Fitting a minibinder to a hydrophobic site on a SpoIIAA-like protein

A surface rich in leucine, methionine and phenylalanine poses a problem of fit. Burying such side chains is favorable, but they offer few directional interactions to hold a partner in one orientation. That was the problem at this site on the SpoIIAA-like protein from Thalassovita mediterranea, the target for a helical minibinder of 67 residues.

The target sequence: MLTVTKPQENRIDITLSGKIDATTMRQGLDDLLSLSEGITNGVMMYRIPDFAMPSFAAIGVEMTRLPALFGLLTKFDRCAVLTDAAWLKSAAEMKGSLFGGIDIKAFDLDQNEEAEAWLKA

The starting binder: EDKKEIMKKFLRIMQEKIVEFLKKKGDDERLKIIRKLFNEVLKAIDDSDDEDKYEEIFYKVYAIFPI

Folding the sequences together gives this model.
């Protein structure tokens, strides 16, 4: 499951759960890019309750969108990543350190209020 | 192609796209970090003789770059 919503102006919510095939990846990434049009100084909440590696076909779809996805990072000031997987927390914070211009902070899945408060700070 | 070679191919494509992005930004310091990181990752995968080991390395690097 890959779900992308825009609950508020300049706010994107993403949920990634389970294995993603090429059709689901294409739909979710196109929705993400479309909903993010015109965003500046946005915030993102990214929930990963159950990570599974996408199919190779889905990863191929993701690779075709990489230039646009990296451009997307400039639209957001903060991204809260909610997951209980320690290795995903480390990866998310490393991404923020590598790219700069966006603060990425990891939270446990049950820390919704902390993540919401941090996104608004 | 076997699974290791497919994973290495995806990592090289990923590296290429990140380098292209950072070059457009003129961020030479991050370019050095990215090149070093991907060189070390590709070598670690290539040196791994255990599927679980090189898959774990790939998953960790892939997780850095999904949205």
């Amino acid at each position: 499951m890959l779900t992308v919503t825009k609950p508020q102006e300049n706010r994107i919510d993403i949920t990634l759960s389970g294995k993603i095939d090429a059709t689901t990846m294409r739909q979710g990434l196109d929705d993400l890019l479309s909903l993010s049009e015109g965003i500046t100084n946005g915030v993102m909440m990214y929930r990963i309750p159950d990570f599974a590696m996408p199919s190779f076909a889905a990863i191929g779809v993701e690779m075709t969108r990489l230039p646009a996805l990296f451009g997307l990072l400039t639209k957001f000031d903060r991204c809260a990543v909610l997951t209980d997987a320690a290795w995903l927390k480390s990866a998310a914070e490393m991404k923020g350190s590598l790219f700069g211009g966006i603060d990425i902070k990891a939270f446990d899945l049950d820390q919704n209020e902390e993540a919401e408060a941090w996104l608004k700070a | 192609e076997d699974k290791k070679e497919i994973m290495k191919k995806f990592l090289r494509i990923m590296q290429e796209k990140i380098v292209e992005f950072l070059k457009k930004k003129g961020d030479d310091e991050r370019l050095k970090i990215i090149r070093k990181l991907f060189n070390e990752v590709l070598k670690a995968i290539d040196d791994s003789d255990d599927e679980d080991k090189y898959e774990e390395i790939f998953y960790k690097v892939y997780a850095i770059f999904p949205i």

All structures and effects on binding described here were computed, and none was measured in a laboratory. Each variant was made from, and compared with, the best design so far, called the template. The first template was the starting binder, which could not be placed on the target with confidence.

The variant M7N/R30W/I67F was predicted to bind worse. It put a polar amide in the binder's first helix and aromatic rings in its second helix and terminal loop. Neither it nor the template had a reliable placement, so contacts could not explain the loss, and the template stayed.

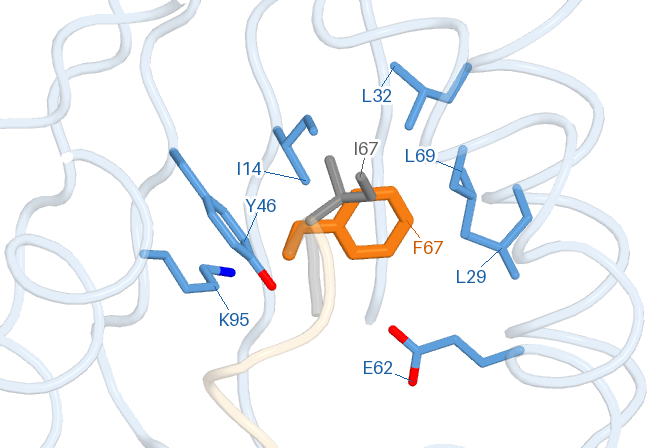
The I67F change is shown near target Ile14, Leu32 and Tyr46, with the old side chain gray, the new one orange and the target's residues blue. The close-ups each come from a single predicted structure, whose polar contacts are dashed; the text counts only contacts that most of the models share.

R30E, a charge reversal in the second helix, was predicted to weaken binding and was dropped. The binder's position remained uncertain, so the effect could not be traced to any target residue.

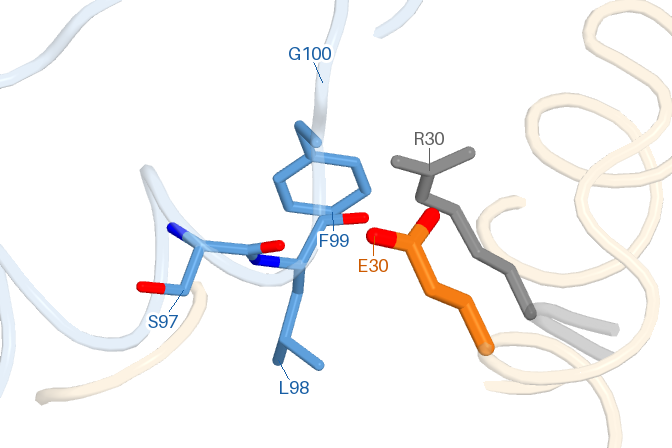
R30E is shown beside target Ser97, Leu98, Phe99 and Gly100.

With I18V, predicted binding was about the same. Removing a methyl group from this first-helix side chain left the docking unresolved, and the change was not kept.

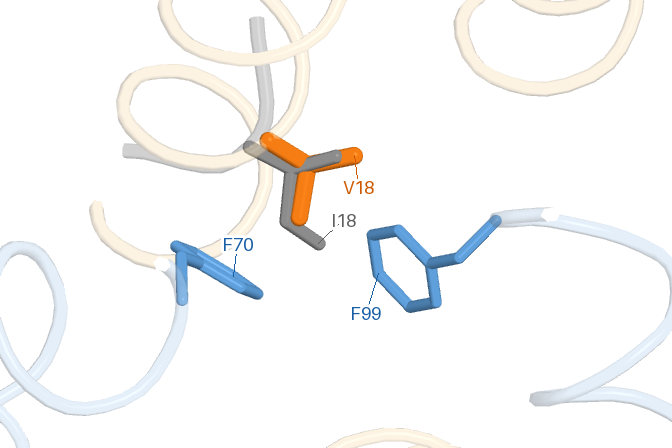
I18V is shown with target Phe70 and Phe99.

The F58A variant was expected to be a weaker binder and was set aside. It removed an aromatic ring from the third helix, but without a dependable arrangement of the two chains, the ring's role could not be read.

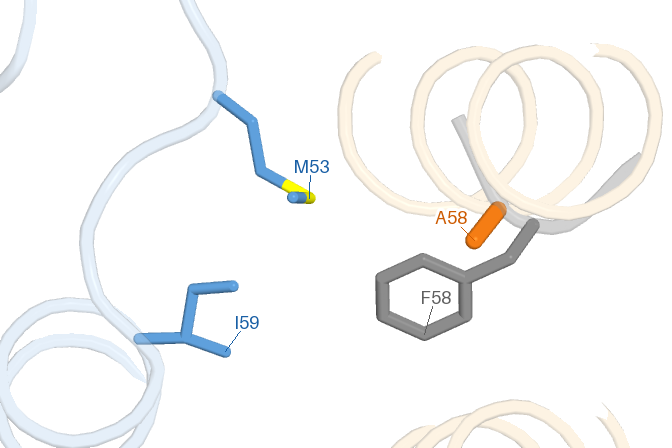
F58A is shown with target Met53 and Ile59.

K3M left predicted binding essentially unchanged. Trading a charge for a flexible nonpolar chain near the start of the first helix did not settle the binder on the target, and the template stood.

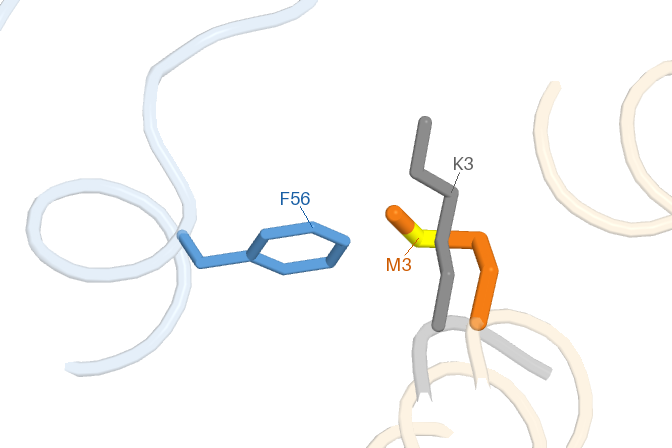
K3M is shown next to target Phe56.

The I67Y variant was predicted to bind about as well as the template. A phenol ring on the binder's terminal residue produced no trustworthy interface, so isoleucine was retained.

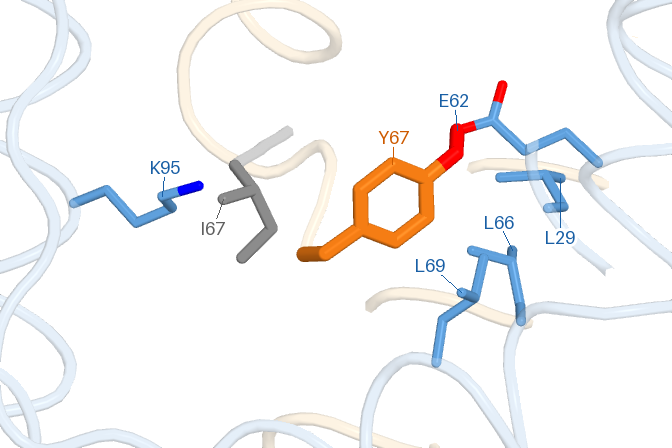
I67Y is shown near target Leu29, Glu62 and Lys95, with the old binder laid onto the new pose.

K17D was predicted to strengthen binding, and this variant became the template. The binder now took up a definite position, with Asp17 in its first helix lying against target Leu66, Pro67 and Phe70. These nonpolar neighbors are not obvious partners for a carboxylate, and no salt bridge accounted for the gain. The shorter side chain may have let the helix approach more closely, or the reversed charge may have mattered, since length and charge changed together.

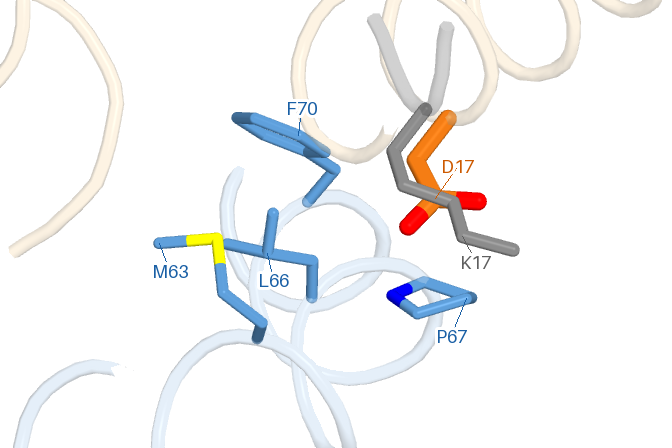
K17D is shown with target Met63, Leu66, Pro67 and Phe70.

The Y59K variant was predicted to bind far better and was carried forward. In the binder's third helix, Tyr59 had rested on target Met53, whereas Lys59 reached target Phe51, Met53 and Trp87. Binder Tyr62 also gained contact with target Phe51, while the backbone of binder Ile67 lost a hydrogen bond to target Glu62. Lysine has a flexible hydrocarbon stem and a cationic tip, both of which can interact favorably with aromatic rings, so it plausibly suited this patch better than a rigid tyrosine.

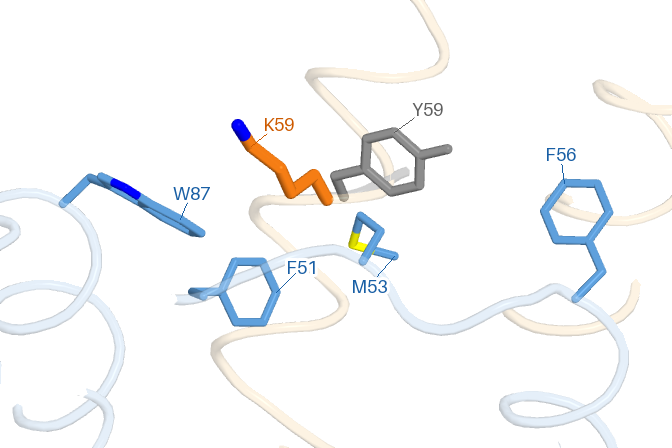
Y59K is shown among target Phe51, Met53, Phe56 and Trp87.

M7W/M14Q/I18W was predicted to weaken binding greatly and was discarded. Along the template's first helix, Met7 had touched target Phe56, Met14 had met target Met63 and Leu66, and Ile18 had lain against target Phe70 and Phe99. After the changes, the binder no longer had a reliable placement. Two bulky rings and a polar amide probably spoiled the fit of this nonpolar face, although no single change could be blamed.

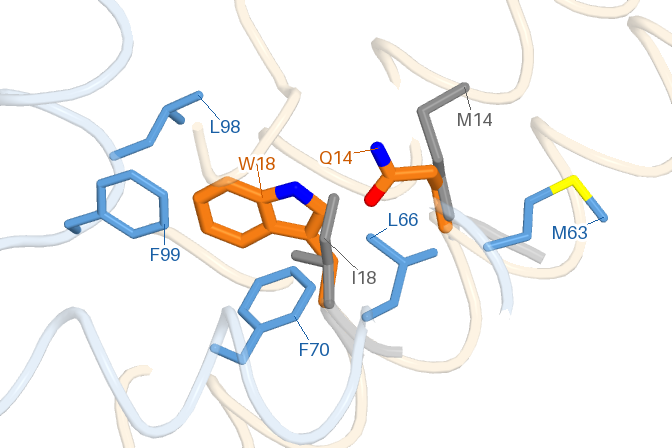
I18W and M14Q are shown with target Met63, Leu66, Phe70 and Phe99.

For I18A/K25R/I67L, predicted binding hardly moved, and the template was kept. Binder Ala18 still touched target Phe70 and Phe99, and binder Arg25, like the lysine before it, hydrogen bonded to the backbone of target Phe99 and Gly100. Binder Ile67 had contacted target Leu16 and Phe51, with its backbone bonded to target Lys95; Leu67 instead met target Leu29 and bonded to target Tyr46.

Elsewhere, binder Phe21 gained target Leu73, and binder Leu22 and Ile34 gained target Phe99. Target Leu98, however, lost its hydrogen bond from binder Arg30 and its contact with binder Phe65. The gains and losses may simply have cancelled.

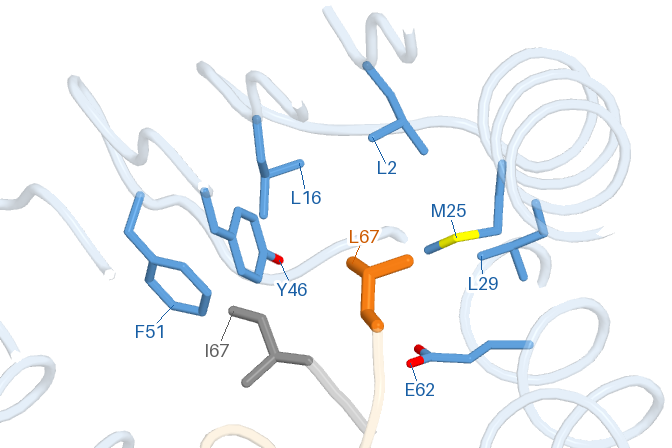
I67L is shown with target Leu16, Leu29, Tyr46 and Phe51.

The variant I18A/F65I/I67L was expected to be a much stronger binder and became the template. Binder Ala18 again kept target Phe70 and Phe99. In the binder's terminal loop, Phe65 had lain on target Leu98 and Phe99, while Ile65 turned to target Leu66 and preserved the backbone hydrogen bond to target Lys95. Binder Leu67 left the isoleucine's partners for target Ile14, Leu32 and Tyr46. The gains at binder Phe21, Leu22 and Ile34 recurred, as did the lost bond from binder Arg30. Binder Tyr62 also parted from target Ile59, and binder Ile64 from target Lys95.

This variant differed from the preceding one only in having F65I and lacking K25R. That suggested that the smaller residue at binder position 65 helped the loop seat Leu67 in a better hydrophobic niche. F65I was never tried alone, however, so the credit belonged to the combination.

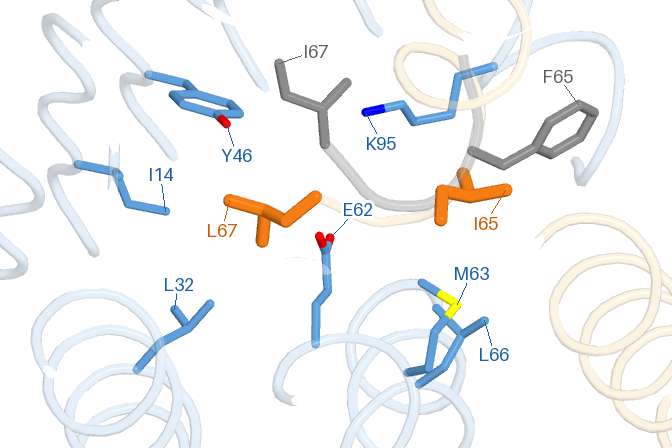
I67L and F65I are shown with target Ile14, Leu32, Tyr46, Leu66 and Lys95.

F10M/Y62R/L67I was predicted to bind far worse and was not kept. Binder Phe10 had spanned target Phe56, Ile59, Gly60 and Met63, of which methionine retained only Ile59. Binder Tyr62 had covered target Phe51, Met53, Pro54 and Glu62 and hydrogen bonded to that glutamate; arginine made a salt bridge to it and touched target Pro54 and Ile59. Binder Ile67 kept only target Tyr46. Binder Ile6 also lost target Phe56, while binder Lys60 gained target Trp87. The new salt bridge apparently could not repay so much lost nonpolar packing, though each change's share was unknown.

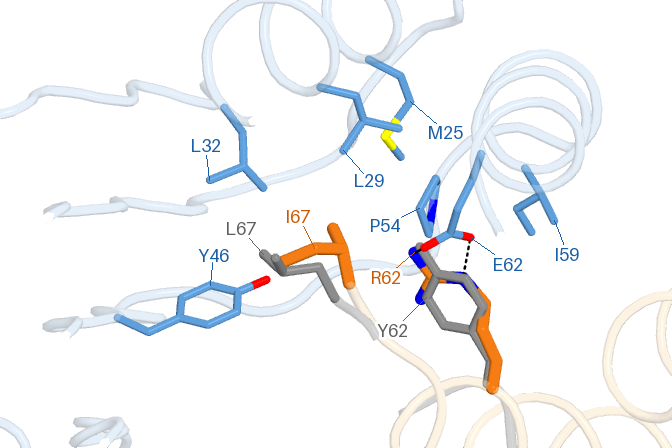
Y62R and L67I are shown with target Leu32, Tyr46, Pro54, Ile59 and Glu62.

M7I made no appreciable difference to predicted binding, so methionine stayed. Both side chains leaned on target Phe56 from the first helix, suggesting that either medium-sized hydrophobic residue could serve.

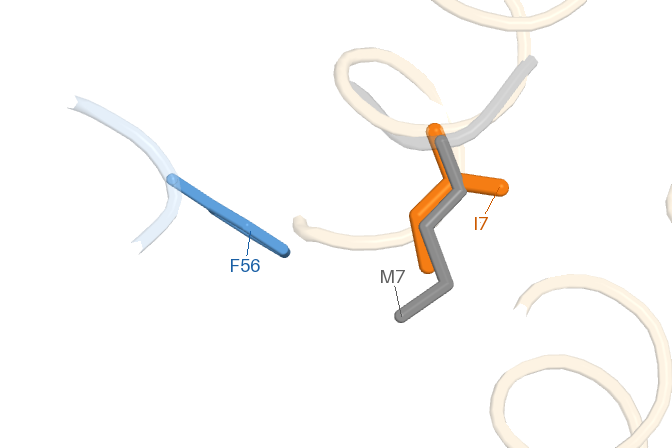
M7I is shown beside target Phe56.

The F38L variant was expected to be a weaker binder and was dropped. Neither residue at this second-helix position made lasting contact with the target. Yet binder Pro66 lost target Leu73 and binder Leu67 lost target Ile14 and Leu32, while binder Tyr62 regained target Ile59. The phenylalanine may have supported the binder's own fold and so positioned the terminal loop indirectly.

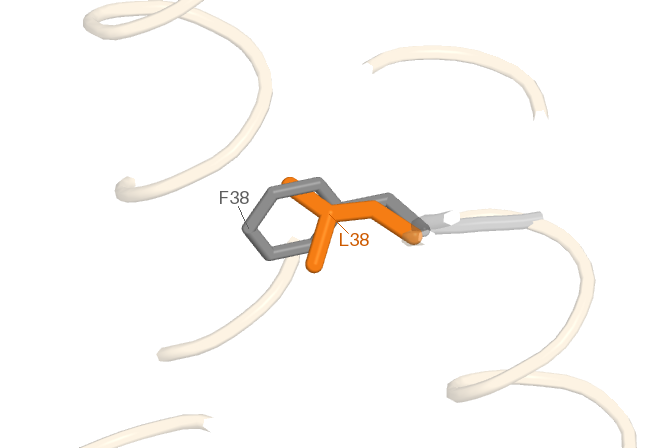
F38L is shown with no target residue close enough to be drawn.

With I34V, the binder was predicted to bind about as well as before, and the template stood. Valine in the second helix kept the contacts with target Leu98 and Phe99, although binder Phe21 slipped away from the latter. A slightly smaller branched side chain seemed adequate here.

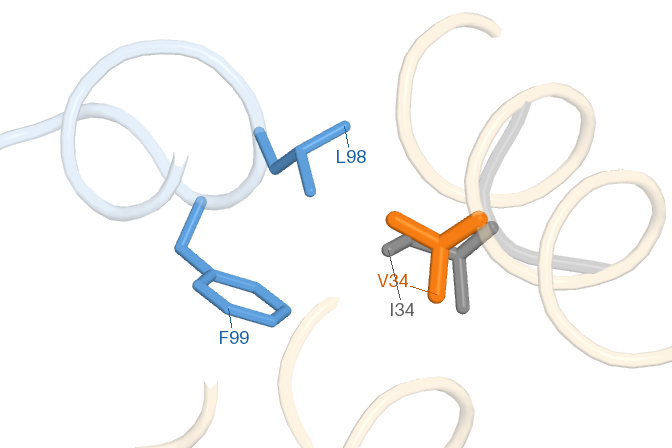
I34V is shown with target Leu98 and Phe99.

F58A, now made on the current template, was predicted to weaken binding sharply and was rejected. Binder Phe58 had pressed against target Met53 and Ile59, whereas alanine had no consistent contact. Losing the ring probably left a gap between the third helix and this nonpolar patch. The earlier F58A result pointed the same way, but only now could contacts suggest a reason.

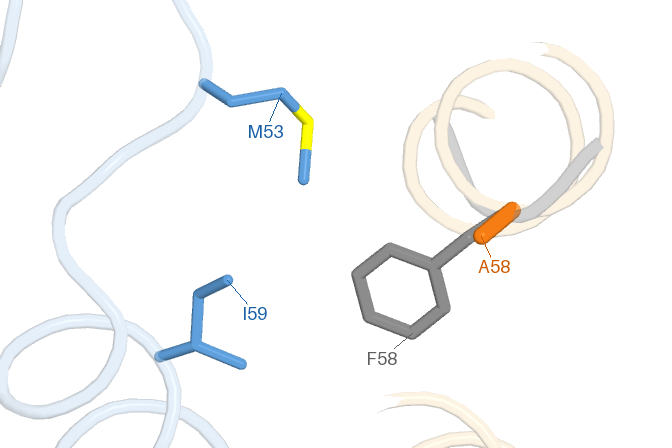
F58A is shown next to target Met53 and Ile59.

The A63L variant was predicted to bind much worse, and alanine was retained. In the third helix, binder Ala63 had touched target Trp87, and leucine added target Phe51, Leu88 and Ala91. Binder Met14, Ile64 and Ile65 also gained target Phe70, Phe99 and Glu62, respectively. However, binder Phe10 lost target Phe56 and Gly60, and binder Met14 lost target Met63. The larger residue may have acted as a wedge, adding local contacts while levering the first helix out of place.

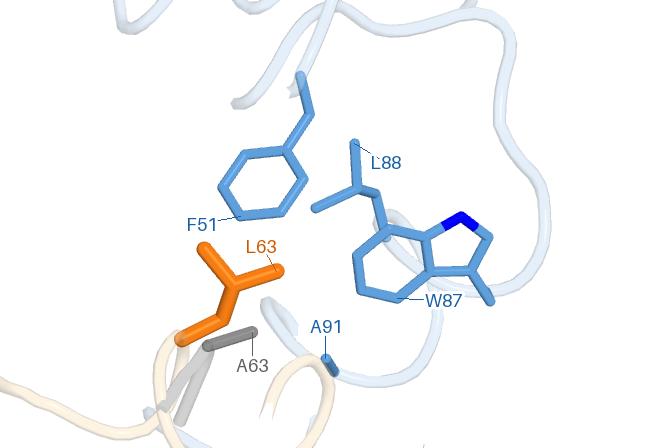
A63L is shown among target Phe51, Trp87, Leu88 and Ala91.

K60W was predicted to leave binding much as it was and was not adopted. Binder Lys60, in the third helix, had only grazed target Trp87, while tryptophan lay against target Trp87, Ser90 and Ala91. The contacts did not explain why this extra packing brought no benefit.

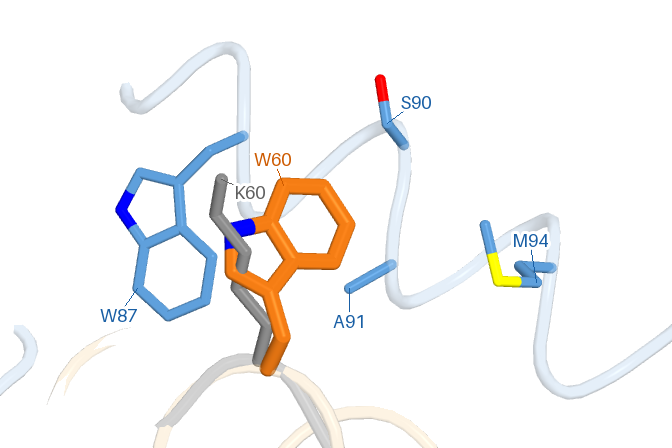
K60W is shown with target Trp87, Ser90, Ala91 and Met94.

The A18R variant was expected to be a far weaker binder, so the template remained. Binder Ala18 had touched target Phe70 and Phe99, but arginine kept only the latter. Further along the first helix, Ile6 lost target Phe56, Phe10 exchanged target Phe56 and Gly60 for Glu62 and Leu66, and Lys9 gained target Met63. A long, charged side chain probably could not be accommodated beside the two aromatic rings without displacing the helix.

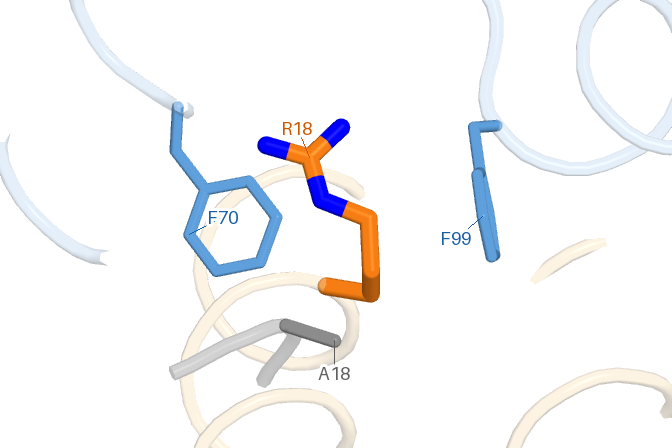
A18R is shown with target Phe70 and Phe99.

The best design overall carried K17D/I18A/Y59K/F65I/I67L. It had a confidently modelled interface and was predicted to bind far better than the starting binder.

Its sequence: EDKKEIMKKFLRIMQEDAVEFLKKKGDDERLKIIRKLFNEVLKAIDDSDDEDKYEEIFKKVYAIIPL

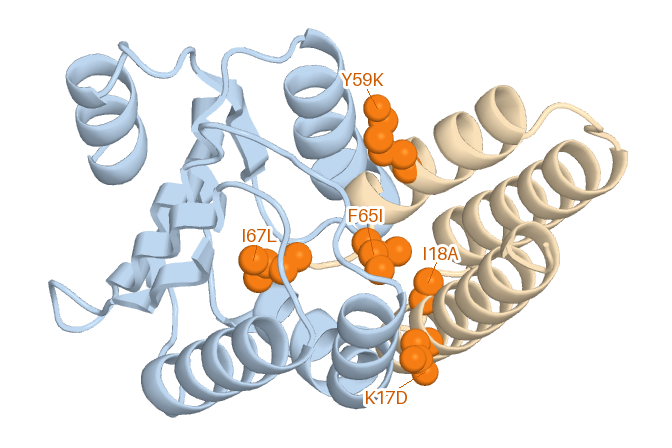
The whole final complex is shown with the target pale blue, the binder pale orange and the side chains that differ from the start as orange spheres.

For this target, the predictions favored a closely fitted, largely nonpolar face. On the binder's first helix, that meant a medium hydrophobic residue at 7, with Phe10 and Met14 covering the target from Phe56 to Leu66, aspartate rather than lysine at 17, and a compact nonpolar residue at 18. Binder Phe21, Leu22 and a branched residue at 34 gathered around target Phe99, while binder Lys25 and Arg30 hydrogen bonded to the nearby target backbone.

On the binder's third helix, the favored pattern was an aromatic ring at 58, lysine at 59 against the target's aromatic patch, tyrosine at 62 and a small residue at 63. The binder's terminal loop fared best with Ile65 and Leu67 in the presence of Ala18, apparently supported by Phe38. The predictions disfavored a long charged residue at 18, extra bulk at 63, and removal of the rings at 38 or 58. Added contacts and a new salt bridge were no guarantee of better predicted binding, particularly when existing hydrophobic packing was lost along with them.